Designing a nanobody against a YlqD family protein

The target was a YlqD family protein from Bacillota.

Target sequence: MTLHNCSEIEAELEELRREIEVVTELSKKTIYENARIPVSQYEWSERNNSYLERHHKAMARVAELEILKRERQNKSMMLETFIKGIGTRPLIMEEFEDKLWAVAVETVKVMQDGRLMFRFKDGTEIEGSL

Starting nanobody, numbered sequentially along the chain: DVQLQESGGGSVQAGGSLTLSCTASGLISDNNANGWYRQAPGKERELIATIIDEDLIVYKDSVQGRFIITRDNTGDNTKSTVTLQMNRLKPEDTAVYYCNTKDFDTFRQTWGQGTRVTVSS

This is the structural model for those sequences.
Amino acid sequence: MTLHNCSEIEAELEELRREIEVVTELSKKTIYENARIPVSQYEWSERNNSYLERHHKAMARVAELEILKRERQNKSMMLETFIKGIGTRPLIMEEFEDKLWAVAVETVKVMQDGRLMFRFKDGTEIEGSL
Amino acid sequence: DVQLQESGGGSVQAGGSLTLSCTASGLISDNNANGWYRQAPGKERELIATIIDEDLIVYKDSVQGRFIITRDNTGDNTKSTVTLQMNRLKPEDTAVYYCNTKDFDTFRQTWGQGTRVTVSS
């Protein structure tokens, strides 16, 4: 069983890290240039406020994604333990439902192509493939 | 938070020297810019010297060759001192001098309260 978890989150995090690097370099360049060739206070303030806003927005999104990533990783680890625990032994339906509740999974859906969708009580969905 | 304390201001006659110090406490980042700004009466605040990432020192043309900015780290990351040595002072250098630090990891910017420098003819 392979659980598909965080690839889109990782891609967005990489783009945000690049954005933070770009904004940081622009801010440093603005400071360097202003020491040698001053710009008007309005232009300087607008540039610095723009960079601050871009940096703040990117950092806030990184923080949000890091939380989401950790939550998905925790759920994937609980599912991995659950899957190992059911092994190959026969289970009755009641026992299977009790084990799903222990890991906070509300439902498991089998898709037409054989993929599994695990829906958690908080609405989170994690897809697995064999 | 970072706290900045400037010291070293005062009055001197033209041609004299002063040394300004800015001590930052709570500063733990090496990815920063530390600068000195000044504001003369009736004028806008202007950047006069800065150290960016410890590799790049830039001076305003009117102070280049007279002012020297240096950073002295005390070997632990809780304090940093940035010094502005001002030589051959002119009456035009009369201003309130402000220390500034910008942390590029958090994008926080901190200003000191300012220290007055008066240069008499």

All structures and binding outcomes described here came from computation, and none was measured.

The first candidate changed the nanobody by I52E, L56N, K102F and F107L, and was predicted to bind worse. In CDR2, I52 had packed against target K28, I31 and Y32. Glutamate instead formed a salt bridge with K28 and a hydrogen bond to Y32, while N56 hardly reached the Y32 ring that leucine had covered. In CDR3, F102 traded a hydrogen bond to target S27 for packing on S27, I31 and N48. L107 kept target Y51, L52 and H55 but lost V23, T24 and S27. Nanobody N31 and D53 also lost their polar links to K28. The new contacts apparently did not repay these losses, though no single change could be blamed. The starting design remained the template, the best design so far.

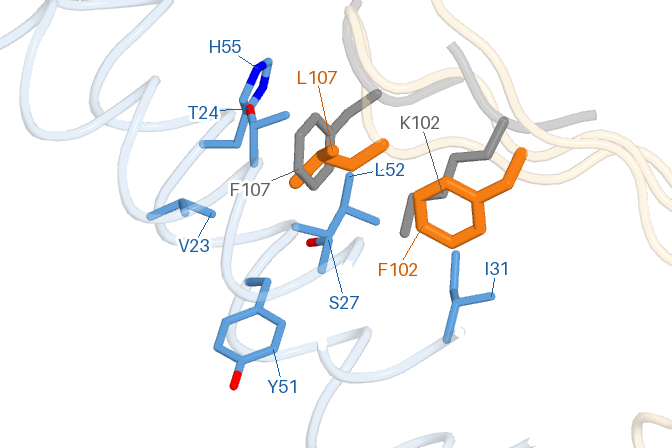
F107L and K102F near target V23, T24, S27, I31, Y51, L52 and H55, with old side chains gray, new ones orange and target residues blue. Each close-up shows one of several predicted models, with close polar atoms joined by dashes; the text follows the consensus of the predictions, so the two can differ.

With I52F alone, the modelled interaction got weaker. Phenylalanine still lay against target K28 and I31, but lost isoleucine's contact with Y32. Both side chains are hydrophobic, so the likely difference was shape, with a flat ring fitting less well than a compact branched chain.

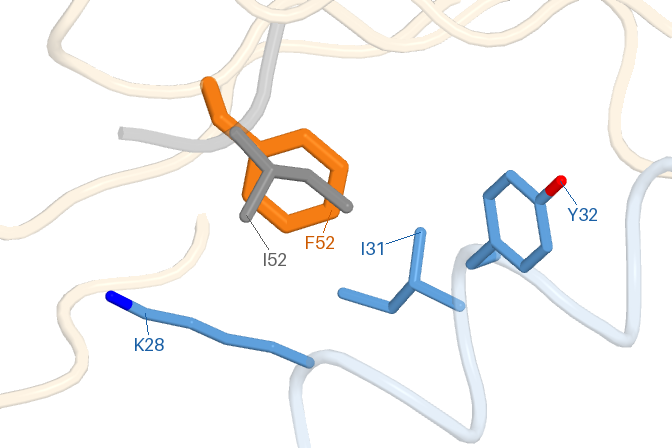
I52F beside target K28, I31 and Y32.

A candidate combining I52N, L56I, V58F and F104P was predicted to bind far worse, and no reliable complex emerged. In the template, the three CDR2 residues all touched target Y32, while F104 in CDR3 covered target T24, S27, K28 and I31. Proline removed that ring and restricts the backbone, and asparagine put a polar group in a packing position. Either could have contributed.

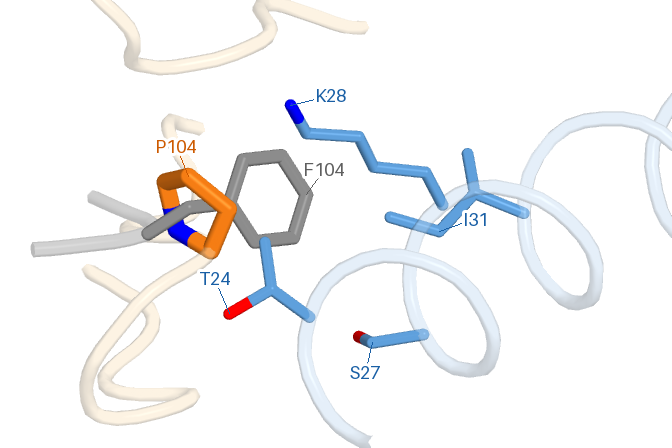
F104P near target T24, S27, K28 and I31, with the variant overlaid on the template's pose.

Y59W, in CDR2, weakened the modelled interaction. Tyrosine had only grazed target A35 and R36, and tryptophan only grazed A35. Nearby, nanobody V58 lost A35, and framework E44 moved from target Q41 to V39, while nanobody E46 and L47 gained target P38 and N34, respectively. The larger ring may have shifted how the nanobody sat, but its own contacts did not explain the result.

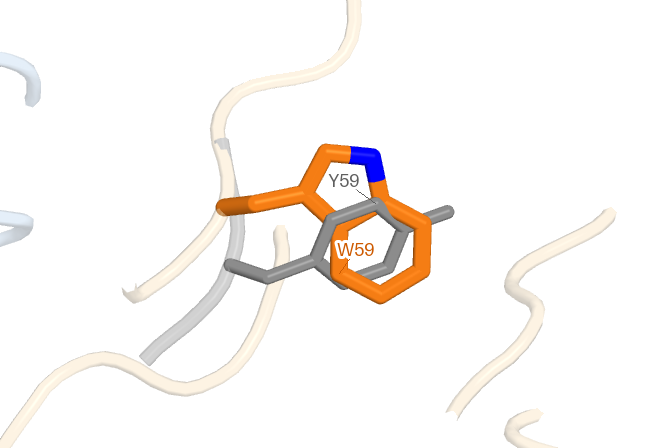
Y59W, with no target residue close enough to be drawn.

Next came F104V, T106P and F107Y in CDR3, and predicted binding was far worse, with no dependable pose. F107 had lain across target V23, T24, S27, Y51, L52 and H55, a largely hydrophobic patch where an added hydroxyl might be hard to accommodate. Valine could cover less surface than F104, and proline, replacing a threonine that just brushed target H55, may have distorted the loop.

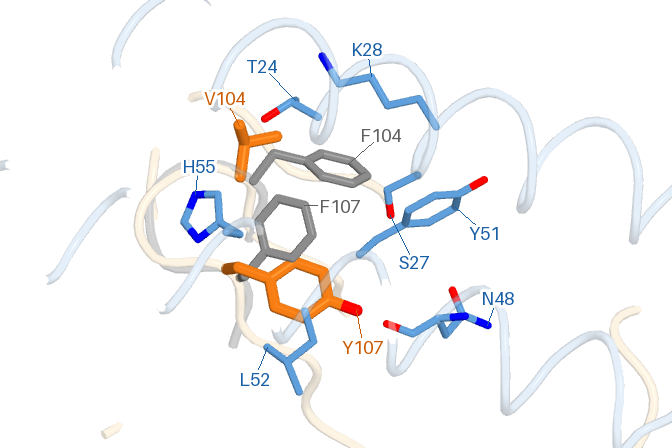
F107Y and F104V superimposed on the template's pose, near target T24, S27, K28, N48, Y51, L52 and H55.

The modelled interaction also became far weaker with N31R, D53S and F107Y, and the nanobody could not be placed with confidence. Target K28 had formed a hydrogen bond with N31 in CDR1 and a salt bridge with D53 in CDR2. These changes removed a negative charge and added a positive one beside that lysine, a plausible penalty that could not be separated from the effect of F107Y.

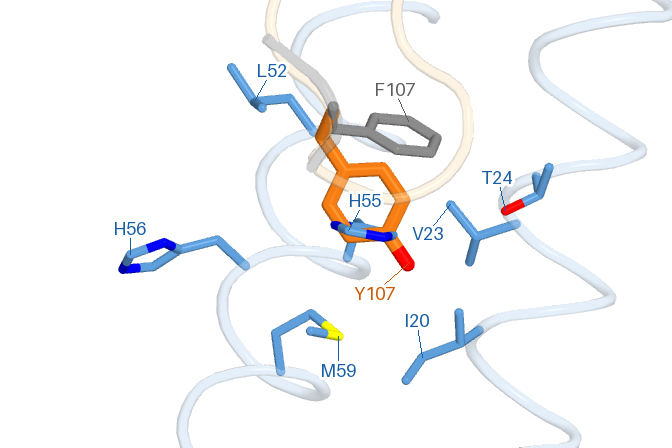
F107Y set onto the template's pose, near target V23, T24, L52, H55 and their neighbours.

The candidate with A33F, T50F, F104E and D105L was predicted to bind far worse. Nanobody A33 and T50 had lightly touched target I31, and D105 had skimmed target H55. Two new rings may have crowded I31, while glutamate replaced the broad nonpolar face of F104 with a charge. No credible pose was available to check either idea.

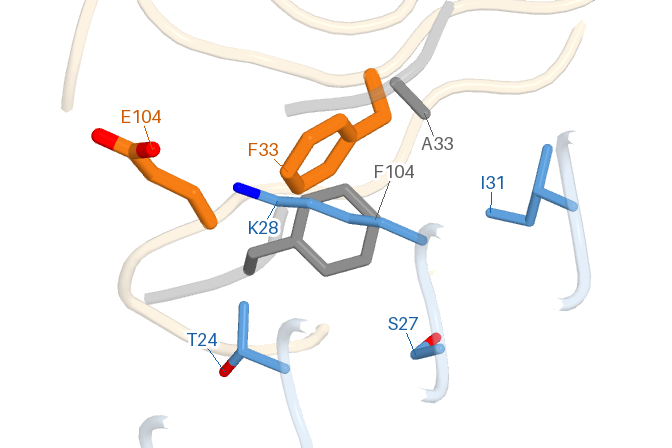
F104E and A33F near target T24, S27, K28 and I31, overlaid on the template's pose.

Changing CDR2 by T50L, D53Y, L56R and V58L made the modelled interaction far weaker, and the binding position was again uncertain. Tyrosine could not keep the salt bridge from D53 to target K28. The other replacements added bulk near target I31, Y32 and A35, where room may have been limited.

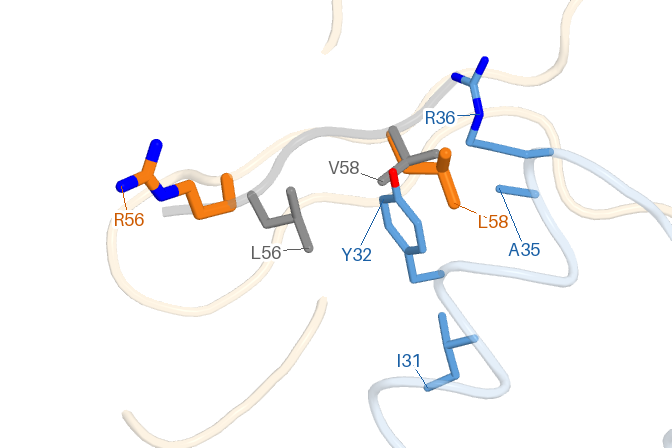
V58L and L56R placed on the template's pose, beside target I31, Y32, A35 and R36.

I52N, Y59W, F104L and F107Y together were predicted to bind far worse and gave no trustworthy complex. Y59W had already been unfavorable alone, and the other changes altered residues that packed broadly on the target. Leucine kept position 104 hydrophobic, but in this company its suitability could not be judged.

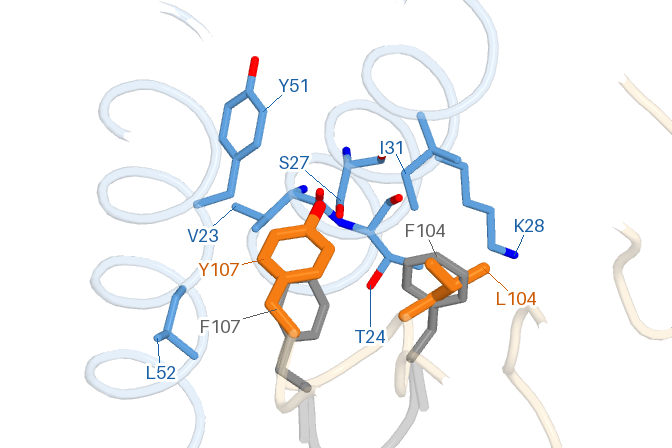
F107Y and F104L on the template's pose, near target V23, T24, S27, K28, I31, Y51 and L52.

With K102F alone, the modelled interaction got stronger. The CDR3 lysine had made a hydrogen bond to target S27, whereas phenylalanine packed on target I31 and N48. Covering nonpolar surface was probably worth more than that bond, since a lysine pays a price for leaving water. The same change had appeared in the first candidate, showing how a useful change can be hidden by its companions. This design became the template.

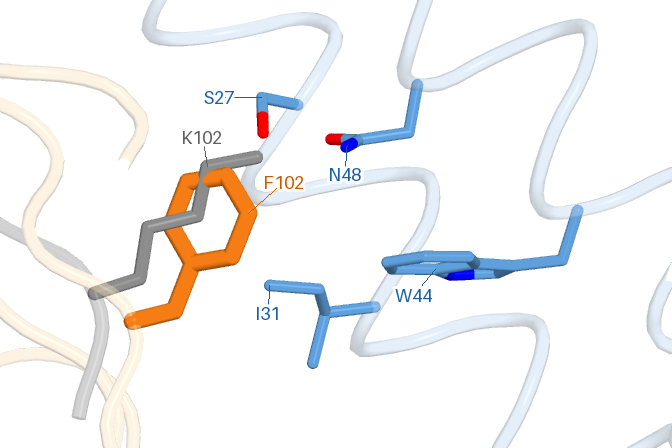
K102F among target S27, I31, W44 and N48.

Adding L56T, V58G and D103N gave a candidate that was predicted to bind better. T56 still packed on target Y32, but glycine largely gave up valine's contacts with Y32, A35 and R36, and nanobody D61 lost a salt bridge to R36. In exchange, nanobody T50 and framework K60 packed on A35, and K60 formed a hydrogen bond to the backbone of target N34. Position 103 had no lasting target contact before or after. Smaller side chains may have let this face settle closer, although no change was tested alone. All three were carried into the template.

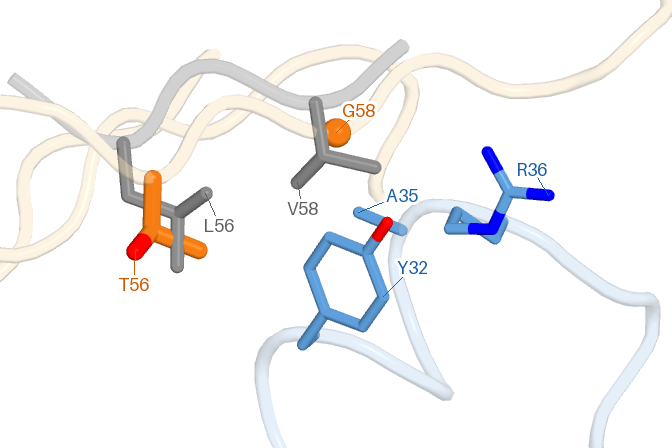
V58G and L56T beside target Y32, A35 and R36.

On this template, I52Y was predicted to bind far worse, leaving no convincing pose. Isoleucine had still been packing on target K28, I31 and Y32. Together with the phenylalanine result, this suggested that the site had little room for an aromatic ring.

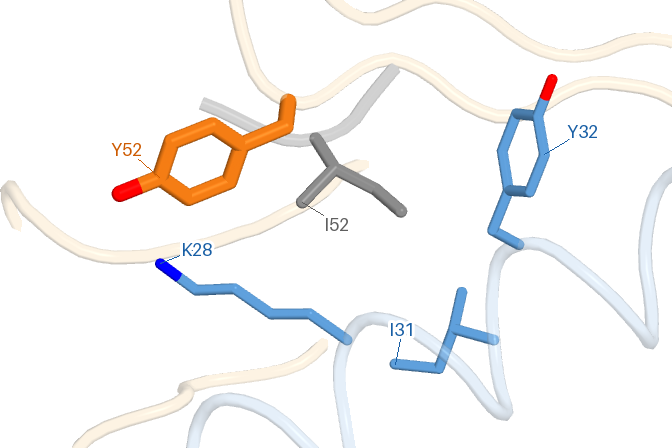
I52Y overlaid on the template's pose, near target K28, I31 and Y32.

F102L, D105H and F107T made the modelled interaction far weaker, with no well-defined complex. D105 had been marginal, but F102 had covered target I31 and N48, and F107 had spanned target V23, S27, Y51, L52 and H55. Shrinking both rings probably left much of that surface uncovered.

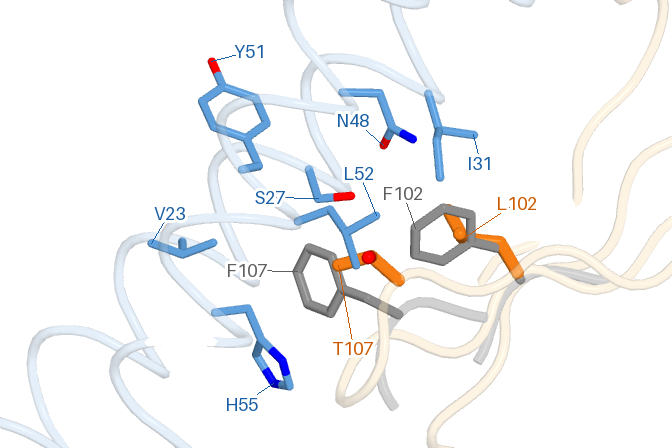
F107T and F102L on the template's pose, near target V23, S27, I31, N48, Y51, L52 and H55.

For I52L, Y59F and F107T, predicted binding was likewise far worse and the pose unresolved. Leucine branches differently from isoleucine and may have fitted less well against target K28, I31 and Y32, while Y59 had been peripheral. Replacing the F107 ring with a small polar side chain was the most drastic change, but it was not isolated.

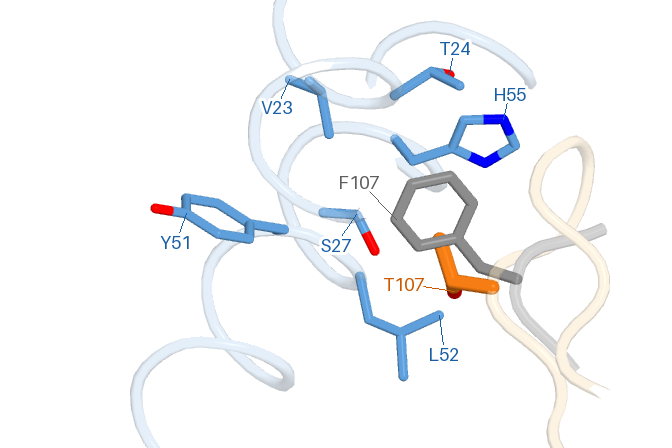
F107T superimposed on the template's pose, near target V23, T24, S27, Y51, L52 and H55.

The nanobody changes N32S and N34D in CDR1, D55R in CDR2 and R108K in CDR3 strengthened the modelled interaction. None of these positions held a persistent target contact before or after. Nanobody D53 gained packing on target K28, while I52 lost target I31 and F102 lost target N48. The contacts did not explain the gain, which may have come from loop shape or charge distribution. All four changes were kept.

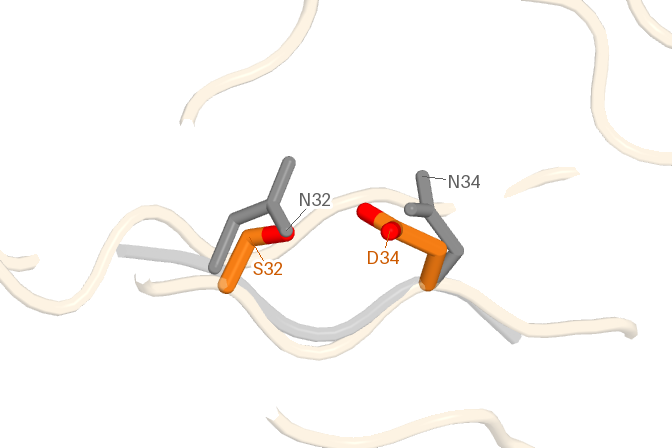
Nanobody changes N32S and N34D, with no target residue near enough to be drawn.

That candidate was the best overall, predicted with a confident interface to bind far better than the starting design. It carried N32S, N34D, D55R, L56T, V58G, K102F, D103N and R108K.

Final nanobody: DVQLQESGGGSVQAGGSLTLSCTASGLISDNSADGWYRQAPGKERELIATIIDERTIGYKDSVQGRFIITRDNTGDNTKSTVTLQMNRLKPEDTAVYYCNTFNFDTFKQTWGQGTRVTVSS

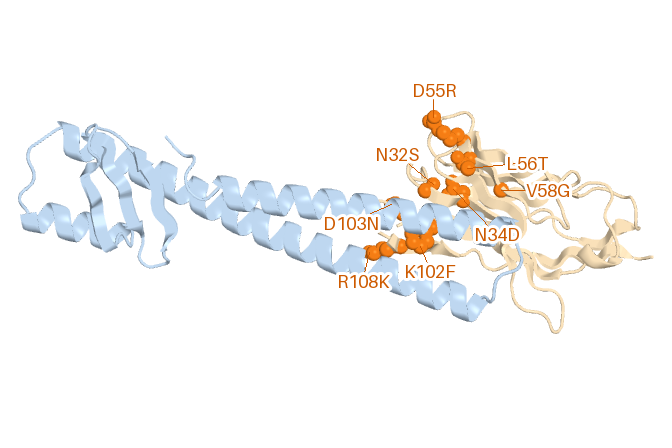
The final complex, with the target pale blue, the nanobody pale orange and side chains that differ from the start as orange spheres.

The predictions favor a binder that covers this target's helical surface with three CDR3 phenylalanines: F102 on target I31, F104 on T24, S27, K28 and I31, and F107 on the patch formed by V23, T24, S27, Y51, L52 and H55. Only F102 was tested alone, but every candidate that replaced F104 or F107 fared worse. The predictions also favor a compact isoleucine at nanobody position 52 against target K28 and Y32, with nanobody N31 and D53 offering that lysine a hydrogen bond and a negative charge. Near target Y32 and A35, small residues at nanobody positions 56 and 58 were favored as part of a group, with framework K60 reaching the target backbone at N34, A35 and I37. The modelled outcomes argue against aromatic rings at nanobody position 52 and tryptophan at 59 and, less directly, against shrinking the CDR3 rings, crowding CDR2 or removing the partners of target K28.